# Substitutions in an antibody against a YbhB/YbcL family protein

The target is a Raf kinase inhibitor-like protein of the YbhB/YbcL family from Pseudomonadota, or possibly one domain of it. Its binding site consists mostly of loops, with some strand residues and a hydrophobic helical patch. All structures and binding outcomes here are computed predictions, not experimental measurements.

Target sequence: MTPQVFADSPPVKKVYDTIVLHSASLSQNATIDNKQVYKGFGCEGENLSPQISWEGIPAEAKSLALTYYDPDAPSGSGWWHWTVFNIPTSVAEIPEGVSGTDAMPKGAIEGRTDFGESKFGGSCPPVGDKPHRYFLTLHALDVEKLDLDAHAPGAMVGYFINAHSLGQAQIMAVYGR

Starting antibody Fv: VH: QVQLVQSGAEVKKPGSSVKVSCKASGGIDRYFSISWVRQAPGQGLEWMGWIIIGYSFKNYAQKFQGRVIITADESSNTAYMELNSLKSEDTAVYYCAKLVDYYSIFEDDLDDDDIDIWGQGTMVTVSS VL: DIVLTQTPLSLPVSLGDQASISCRSSQSVVGYYGMSTFHWYLQKPGQSPKLLIYKISNRASGVPDRFSGSGSGTDFTLKISRVEAEDLGVYFCSQVAHPNIATFGAGTKLELK

Predicted structure:
């Protein structure tokens, strides 16, 4: 496929597939460990943010963003468990359990989750549901900063990430109770 | 104290469009949200959609998808609701409101900033 | 997708009566994480609606203690221990689904016999 730039239309963004995402906390198609299970609403997890590291960020990227999203929540718009944006492209890892602490990358902002707090909220699907899918996604963005702050709701953060995404990589894990 | 003031009543013909304005005064932050809710004569309340004024981030009720356009002008703190292809059943009072949001479920009590705020309503009459 | 069904649609009373209004949800409105999104509104004649009870049982600021809300799951009740003239109007139940999708009942008109 050879994309073309239209002479009298806005520039067409390239979509890169070079990003590789790794996690010591979450594995593709694996059941989520108690470490990444929520503490509250009947769940007794440790609520630790997952370790994530990456490589293959396009040279055109000006910032990175991370989301943790459950599309299977019966809320009509899924459940945004974690958003992190304005991550500097010099950063290649977020250690386990650093959400809500000064150990988060400098410049990065954690948005408001659907639990109402601006920090990681672990898995806690309704008892008896089929296991829910949880997507940990890293995006490379074409802007240095999103004009959002920690009060931005997850769906809004996701909307602006998608408007600026140059490419992504994700890990999908599952949890049921 | 935030107040919501709406544009005046309108009489419209079937097939036309109406655009109702809602100005927020009294100081709002960039995440201030407005819902549009209508009430036909003698009927209940029907939610149409909402918008975050500072970012023009919006959603529509499925029933109105394709007919309603909700917009905002951050510089004037004004939201707009435009309803197209008007029919006689669209005759109603149209309210803008700051409703108690979903995240209030995490609060023990509502404070003055969490209380609902309603505009005065705008009567739209659709008749030939 | 949630439908709220109020009964009765009209409730004639004498001043001083106890009044009871029911609202039934087609699905549980206690959120799937156990959190409540259920509210009651009062619309007095010629006025916009106004929050009366939030999160099932909490009175909004300025609401007299003769108003009480109760319920769980799909069944909810608003009670007025002694109706006063200022209580006349239309009562709506409501719920808010994530992220901020509101649903209203059809209303119950509280009116004098």
């Amino acid at each position: 496929m050879t994309p073309q730039v239209f002479a009298d239309s806005p520039p067409v963004k390239k979509v890169y597939d070079t990003i590789v995402l790794h996690s010591a906390s979450l594995s593709q198609n694996a059941t989520i460990d108690n470490k990444q299970v929520y503490k509250g609403f009947g769940c007794e997890g440790e609520n630790l943010s997952p370790q994530i590291s990456w490589e293959g960020i396009p040279a055109e990227a000006k910032s990175l963003a991370l989301t943790y999203y459950d599309p299977d929540a019966p809320s009509g718009s899924g459940w945004w468990h974690w958003t992190v944006f304005n991550i500097p492209t010099s950063v290649a890892e977020i250690p386990e359990g650093v959400s809500g602490t000064d150990a988060m990358p400098k410049g990065a902002i954690e948005g408001r989750t659907d639990f109402g707090e601006s920090k990681f909220g672990g898995s806690c699907p309704p008892v008896g549901d089929k296991p829910h899918r949880y997507f940990l996604t890293l995006h490379a963005l074409d802007v240095e900063k999103l004009d959002l702050d920690a009060h931005a709701p997850g769906a809004m953060v996701g909307y602006f990430i998608n408007a600026h995404s140059l490419g992504q990589a994700q890990i999908m894990a599952v949890y049921g109770r | 104290q935030v107040q919501l003031v709406q544009s005046g009543a309108e009489v419209k013909k079937p097939g036309s469009s109406v655009k109702v304005s809602c100005k927020a005064s009294g100081g709002i932050d960039r995440y201030f949200s407005i819902s549009w809710v209508r009430q036909a004569p003698g009927q209940g309340l029907e939610w149409m959609g909402w918008i975050i004024i500072g970012y023009s981030f919006k959603n529509y009720a499925q029933k109105f998808q394709g007919r309603v356009i909700i917009t905002a002008d951050e510089s004037s703190n004004t939201a707009y609701m435009e309803l197209n292809s008007l029919k006689s059943e669209d005759t109603a009072v149209y309210y803008c409101a700051k409703l108690v949001d979903y995240y209030s479920i995490f609060e023990d009590d509502l404070d003055d900033d969490d209380i609902d705020i309603w505009g005065q309503g705008t009567m739209v009459t659709v008749s030939s | 997708d949630i439908v709220l069904t109020q009964t009765p649609l009209s409730l004639p009373v004498s001043l001083g009566d106890q009044a009871s209004i029911s609202c039934r949800s087609s699905q549980s409105v206690v959120g799937y994480y156990g959190m409540s999104t259920f509210h009651w509104y009062l619309q007095k004649p010629g006025q916009s609606p106004k929050l009366l009870i939030y999160k099932i049982s909490n009175r909004a600021s300025g609401v007299p203690d003769r108003f009480s809300g109760s319920g769980s799951g799909t069944d909810f009740t608003l009670k007025i221990s002694r109706v006063e003239a200022e209580d006349l109007g239309v009562y709506f139940c409501s719920q808010v689904a994530h992220p901020n999708i509101a649903t209203f009942g059809a209303g119950t008109k509280l009116e004098l016999k």

Antibody residues are marked HC (heavy chain) or LC (light chain) and numbered sequentially along each chain; unmarked residues belong to the target. Each trial modifies the template, the best design so far.

## Trial 1

HC Tyr31His in CDR-H1 accompanies LC Pro99His in CDR-L3. The tyrosine hydrogen-bonds to Asp149 and packs against His151, Ala152, Pro153 and Met156; the proline only grazes Ser77.

Predicted affinity increases, and the variant becomes the template. HC His31 keeps a hydrogen bond to Asp149 but gives up Pro153 and Met156, while LC His99 meets Ser77 and Ala155. Either substitution could be responsible.

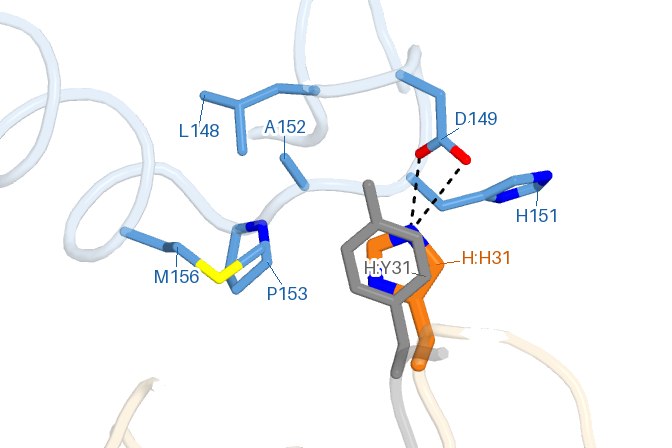
HC Tyr31His beside Asp149, His151 and Met156, with the old side chain gray, the new one orange and target residues blue. In every panel, a dashed line is a polar contact in that particular model; only those that persist from model to model count as bonds in the text.

## Trial 2

LC Tyr33Asp, in CDR-L1, replaces a ring that lies against Phe41, Phe115 and Cys124 and hydrogen-bonds to the Cys124 backbone.

Predicted affinity decreases sharply, and no reliable complex emerges. In this template, a short, charged side chain probably cannot replace the ring's hydrophobic packing.

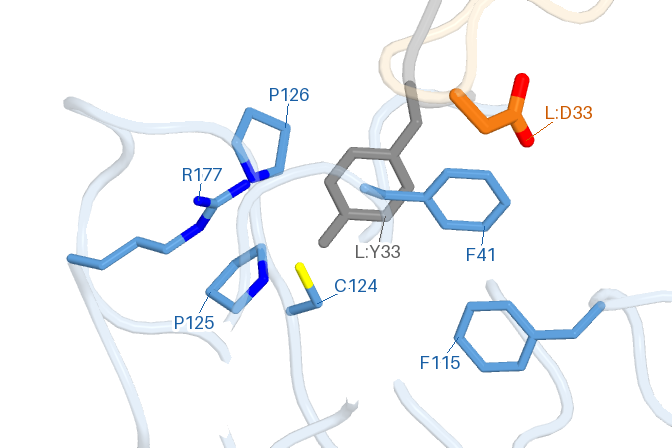
LC Tyr33Asp, overlaid on the template's pose, near Phe41, Phe115 and Cys124.

## Trial 3

HC Tyr55Asn in CDR-H2 is paired with LC Tyr32Ile in CDR-L1. The first tyrosine rests on Leu148 and Met156, the second on Ala73, Pro74, Trp79 and Pro126.

The variant is a far poorer predicted binder, with no dependable placement. Losing either broad aromatic surface could explain this.

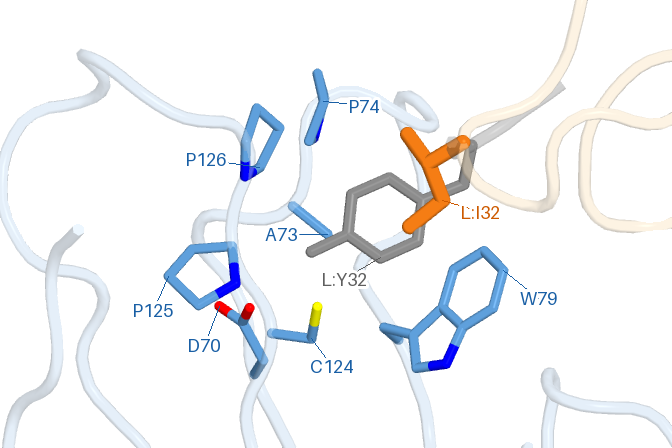
LC Tyr32Ile, overlaid on the template's pose, among Pro74, Trp79 and Pro126.

## Trial 4

LC Tyr33Leu and LC His99Phe alter the tyrosine beside Phe41, Phe115 and Cys124 and the histidine beside Ser77 and Ala155.

The pair comes out far behind in the prediction. Leucine packs on Phe41, Trp79 and Phe115 but lacks the hydrogen bond to Cys124, and phenylalanine shifts toward Pro153. Hydrophobic contact alone seems insufficient, though the two effects cannot be separated.

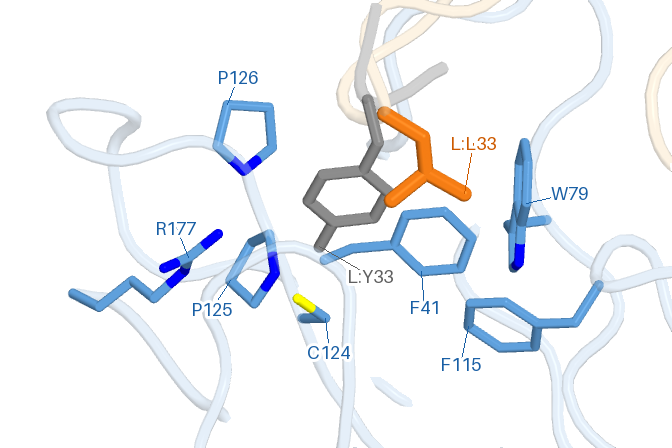
LC Tyr33Leu with Phe41, Trp79, Phe115 and Cys124.

## Trial 5

LC His99Gly removes the side chain that touches Ser77 and Ala155.

Predicted affinity is essentially unchanged, and the template stays. Glycine makes no lasting contact, but HC Tyr102 gains packing on Trp79 and LC His98 a hydrogen bond to Ser77. The histidine's contacts appear minor or replaceable here.

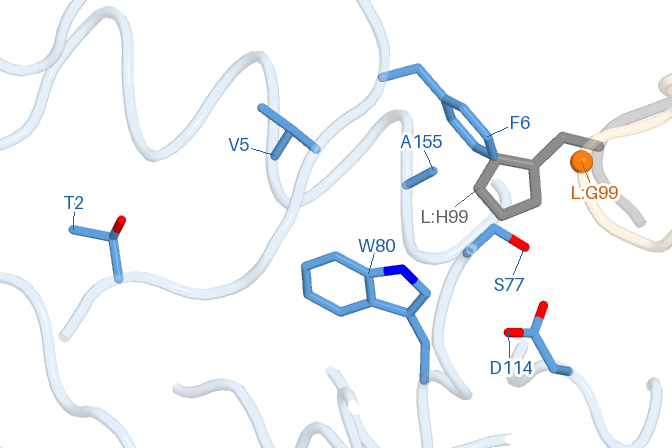
LC His99Gly near Ser77, Trp80 and Ala155.

## Trial 6

HC Phe57Leu changes a CDR-H2 ring that contacts Phe6 and the helical residues Ala155, Met156 and Tyr159.

Predicted affinity decreases steeply, and the binding mode becomes uncertain. Leucine is also hydrophobic, so the size and flat face of phenylalanine probably matter on this patch.

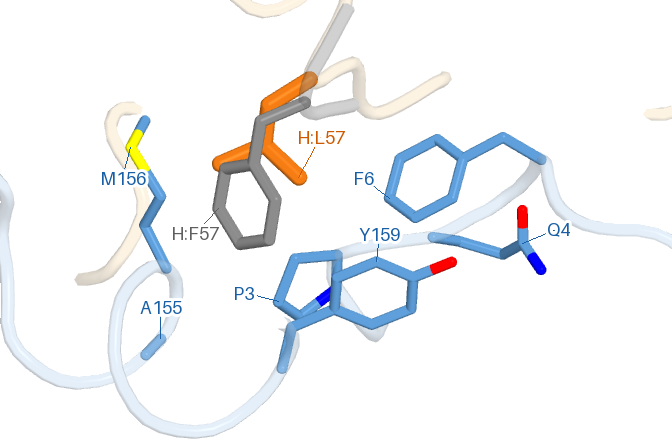
HC Phe57Leu facing Phe6, Ala155, Met156 and Tyr159.

## Trial 7

HC Ile52Leu in CDR-H2 joins HC Phe106Leu in CDR-H3. The isoleucine just brushes Met156, while the phenylalanine lies on Phe115 and Gly116.

This design is a poorer predicted binder. HC Leu52 now packs on Met156, but HC Leu106 scarcely reaches its loop. The lost ring contact plausibly outweighs the gain, although neither substitution is tested alone.

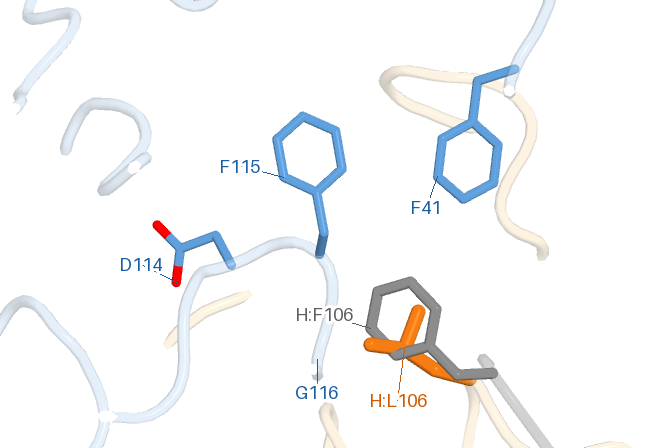
HC Phe106Leu beside Asp114, Phe115 and Gly116.

## Trial 8

HC His31Ile and LC His99Leu replace the histidine hydrogen-bonded to Asp149 and the one against Ser77 and Ala155.

The variant falls far behind in the prediction, without a credible pose. Isoleucine cannot donate a side-chain hydrogen bond to Asp149, which is one possible cause. Leucine may also fit badly where glycine is tolerated.

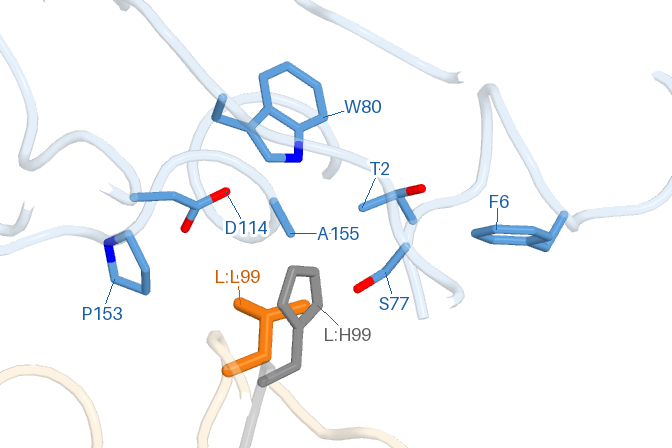
LC His99Leu near Ser77, Asp114 and Ala155.

## Trial 9

HC Tyr103Thr shortens a CDR-H3 residue that packs against Arg112, Gly116 and Pro153.

Predicted affinity decreases greatly, and the complex is no longer well defined. Threonine retains a hydroxyl but is probably too short to bridge these target loops.

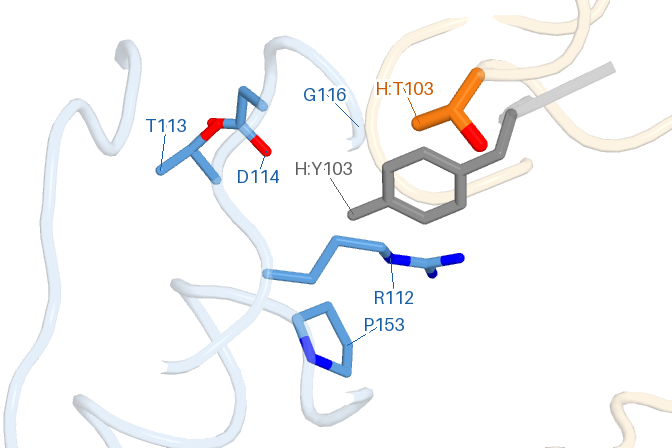
HC Tyr103Thr among Arg112, Gly116 and Pro153.

## Trial 10

HC His31Phe is combined with HC Tyr103Glu. The histidine contacts Asp149, His151 and Ala152; the tyrosine spans Arg112, Gly116 and Pro153.

The result is a much poorer predicted binder that cannot be placed reliably. Phenylalanine offers Asp149 no hydrogen bond, and glutamate, though it might pair with Arg112, lacks a ring for packing. Either loss could suffice.

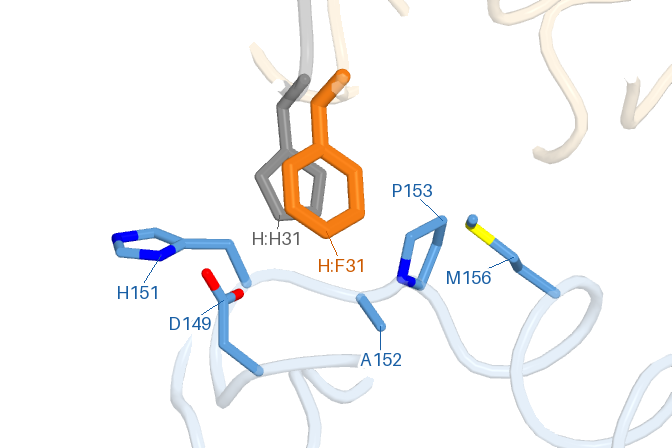
HC His31Phe beside Asp149, His151 and Ala152.

## Trial 11

HC Phe106Trp enlarges the ring resting on Phe115 and Gly116.

The variant comes out level in the prediction and is not adopted. Tryptophan adds contact with Phe41 and a hydrogen bond to the Phe115 backbone. However, LC Tyr32 leaves Ala73 and Pro74, and LC His98 loses its hydrogen bond to Asp114, so gains and losses may cancel.

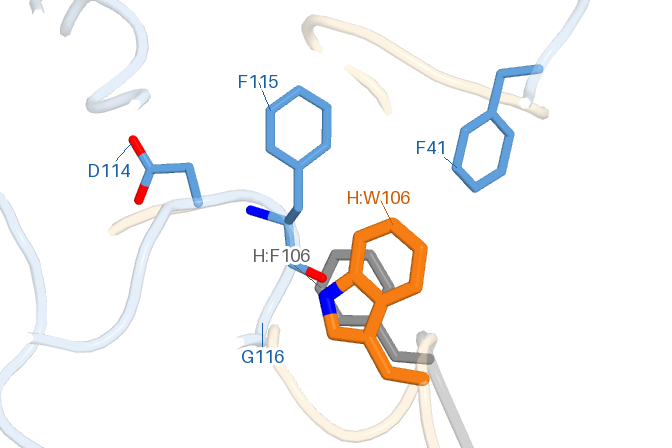
HC Phe106Trp with Phe41, Phe115 and Gly116.

## Trial 12

LC His98Arg replaces a CDR-L3 residue that touches Ser75 and Ser77 and hydrogen-bonds to Asp114.

Predicted affinity increases, making this the new template. Arginine hydrogen-bonds to the backbone of Pro74 and Gly78 and packs on Trp79 and Asp114. Its reach and donor-rich tip probably suit the loop's carbonyls. CDR-L1 also rearranges, with LC Tyr32 moving toward Phe41 and LC Tyr33 leaving it.

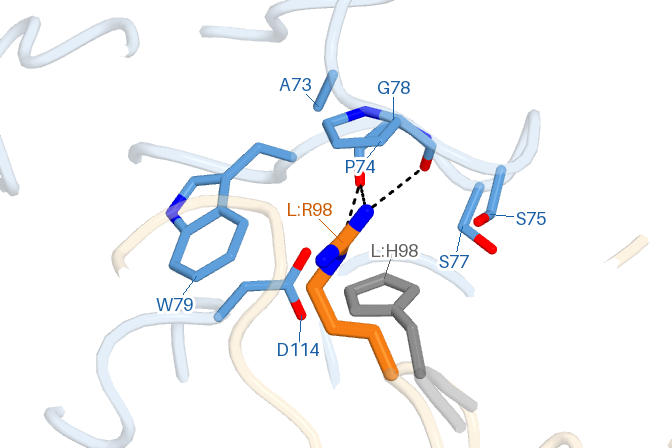
LC His98Arg with Pro74, Gly78, Trp79 and Asp114.

## Trial 13

HC His31Lys and LC Tyr32Asn change the histidine at Asp149 and His151 and the tyrosine now against Phe41 and Cys124.

Predicted affinity decreases heavily, leaving no trustworthy pose. Lysine could complement Asp149 but may fit less well than a polar ring, while asparagine sacrifices aromatic packing. Their shares are unknown.

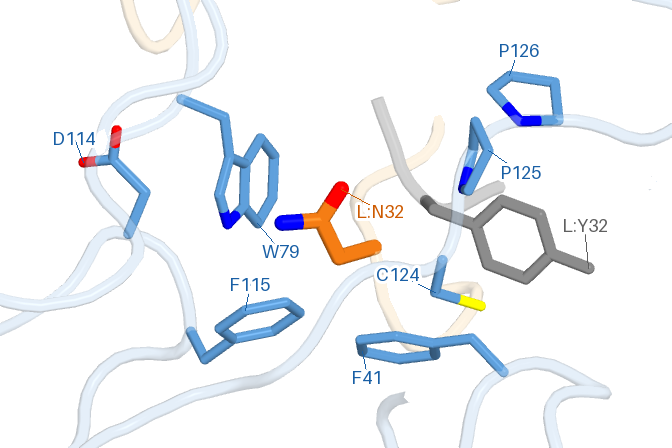
LC Tyr32Asn, overlaid on the template's pose, near Phe41, Trp79 and Cys124.

## Trial 14

HC Phe106Tyr adds a hydroxyl to the ring on Phe115 and Gly116. LC Gly34Ser adds a side chain at a CDR-L1 position with no consistent target contact.

The pair comes out far behind in the prediction, with no settled complex. The template's contacts do not explain why such small changes cost so much.

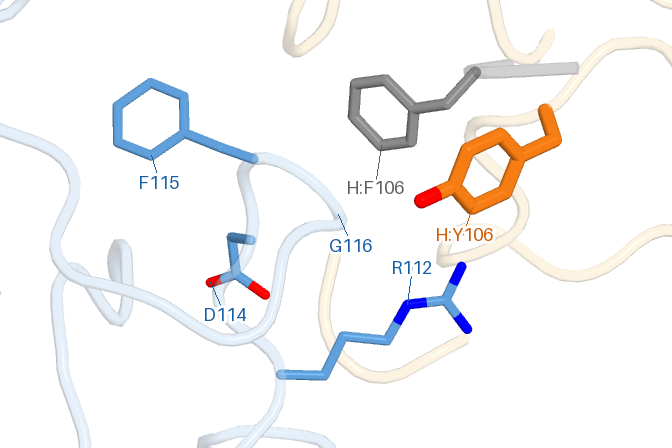
HC Phe106Tyr, overlaid on the template's pose, beside Asp114, Phe115 and Gly116.

## Trial 15

LC Tyr33Asp is paired with LC Gly34Phe. In this template the tyrosine hydrogen-bonds to Asp70, His81 and Tyr134 and packs among residues including Trp79, Pro125 and Pro126. The glycine makes no steady contact.

The variant is a better predicted binder and becomes the template. Aspartate only skims Pro74 and Ser75, while phenylalanine packs on Phe41. LC Tyr32 leaves Phe41 and takes over the hydrogen bonds to Asp70 and Tyr134. Unlike in trial 2, neighboring rings apparently cover for the missing tyrosine, though neither substitution can claim the gain alone.

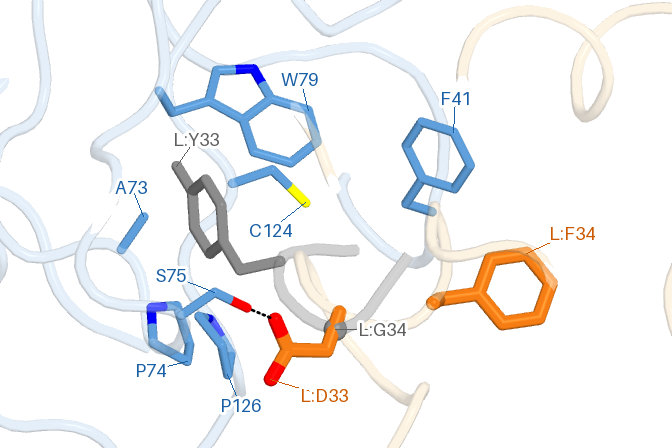
LC Tyr33Asp and LC Gly34Phe near Phe41, Pro74, Ser75 and Trp79.

## Trial 16

HC Tyr102Met in CDR-H3 accompanies LC Asp33Glu. The tyrosine packs on Asp114 and hydrogen-bonds to its backbone; the aspartate lightly touches Pro74 and Ser75.

Predicted affinity decreases markedly, and the pose is unresolved. Methionine lacks both ring and hydroxyl, a plausible cause, but the longer glutamate could also disturb CDR-L1.

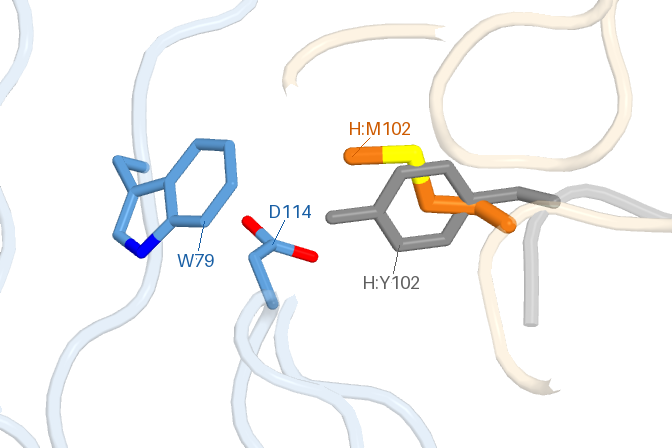
HC Tyr102Met near Trp79 and Asp114.

## The resulting design

The best design comes from trial 15 and carries HC Tyr31His with LC Tyr33Asp, Gly34Phe, His98Arg and Pro99His. It is a far better predicted binder than the starting antibody, with a confidently modelled interface.

Final sequence: VH: QVQLVQSGAEVKKPGSSVKVSCKASGGIDRHFSISWVRQAPGQGLEWMGWIIIGYSFKNYAQKFQGRVIITADESSNTAYMELNSLKSEDTAVYYCAKLVDYYSIFEDDLDDDDIDIWGQGTMVTVSS VL: DIVLTQTPLSLPVSLGDQASISCRSSQSVVGYDFMSTFHWYLQKPGQSPKLLIYKISNRASGVPDRFSGSGSGTDFTLKISRVEAEDLGVYFCSQVARHNIATFGAGTKLELK

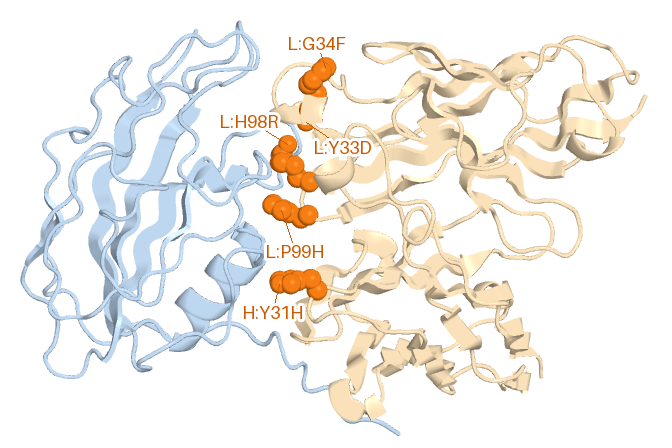
The final complex, with the target pale blue, the antibody pale orange and substituted side chains as orange spheres.

## What the target asks of a binder

The predictions favor broad aromatic side chains on the heavy chain: HC Phe57 against Ala155, Met156 and Tyr159; HC Tyr103 between Arg112 and Pro153; and phenylalanine or tryptophan at HC 106 over Phe115. HC Tyr55 and Tyr102 also appear worth keeping, though they are changed only in pairs. At the acidic loop, the favored arrangement has HC His31 hydrogen-bonding to Asp149 and HC Arg30 forming a salt bridge with Asp147.

On the light chain, the predictions favor LC Arg98 reaching the Gly78 backbone, a CDR-L1 tyrosine hydrogen-bonding to Asp70 and Tyr134, and a ring on Phe41. LC Tyr32 and Phe34 fill the last two roles. LC 99 appears less demanding, since glycine serves as well as histidine in the template tested.

The predictions disfavor shrinking HC Phe57 or Tyr103, putting a side chain other than a polar ring at HC 31 (tested only in pairs), and removing a CDR-L1 tyrosine unless a neighbor can take over its contacts.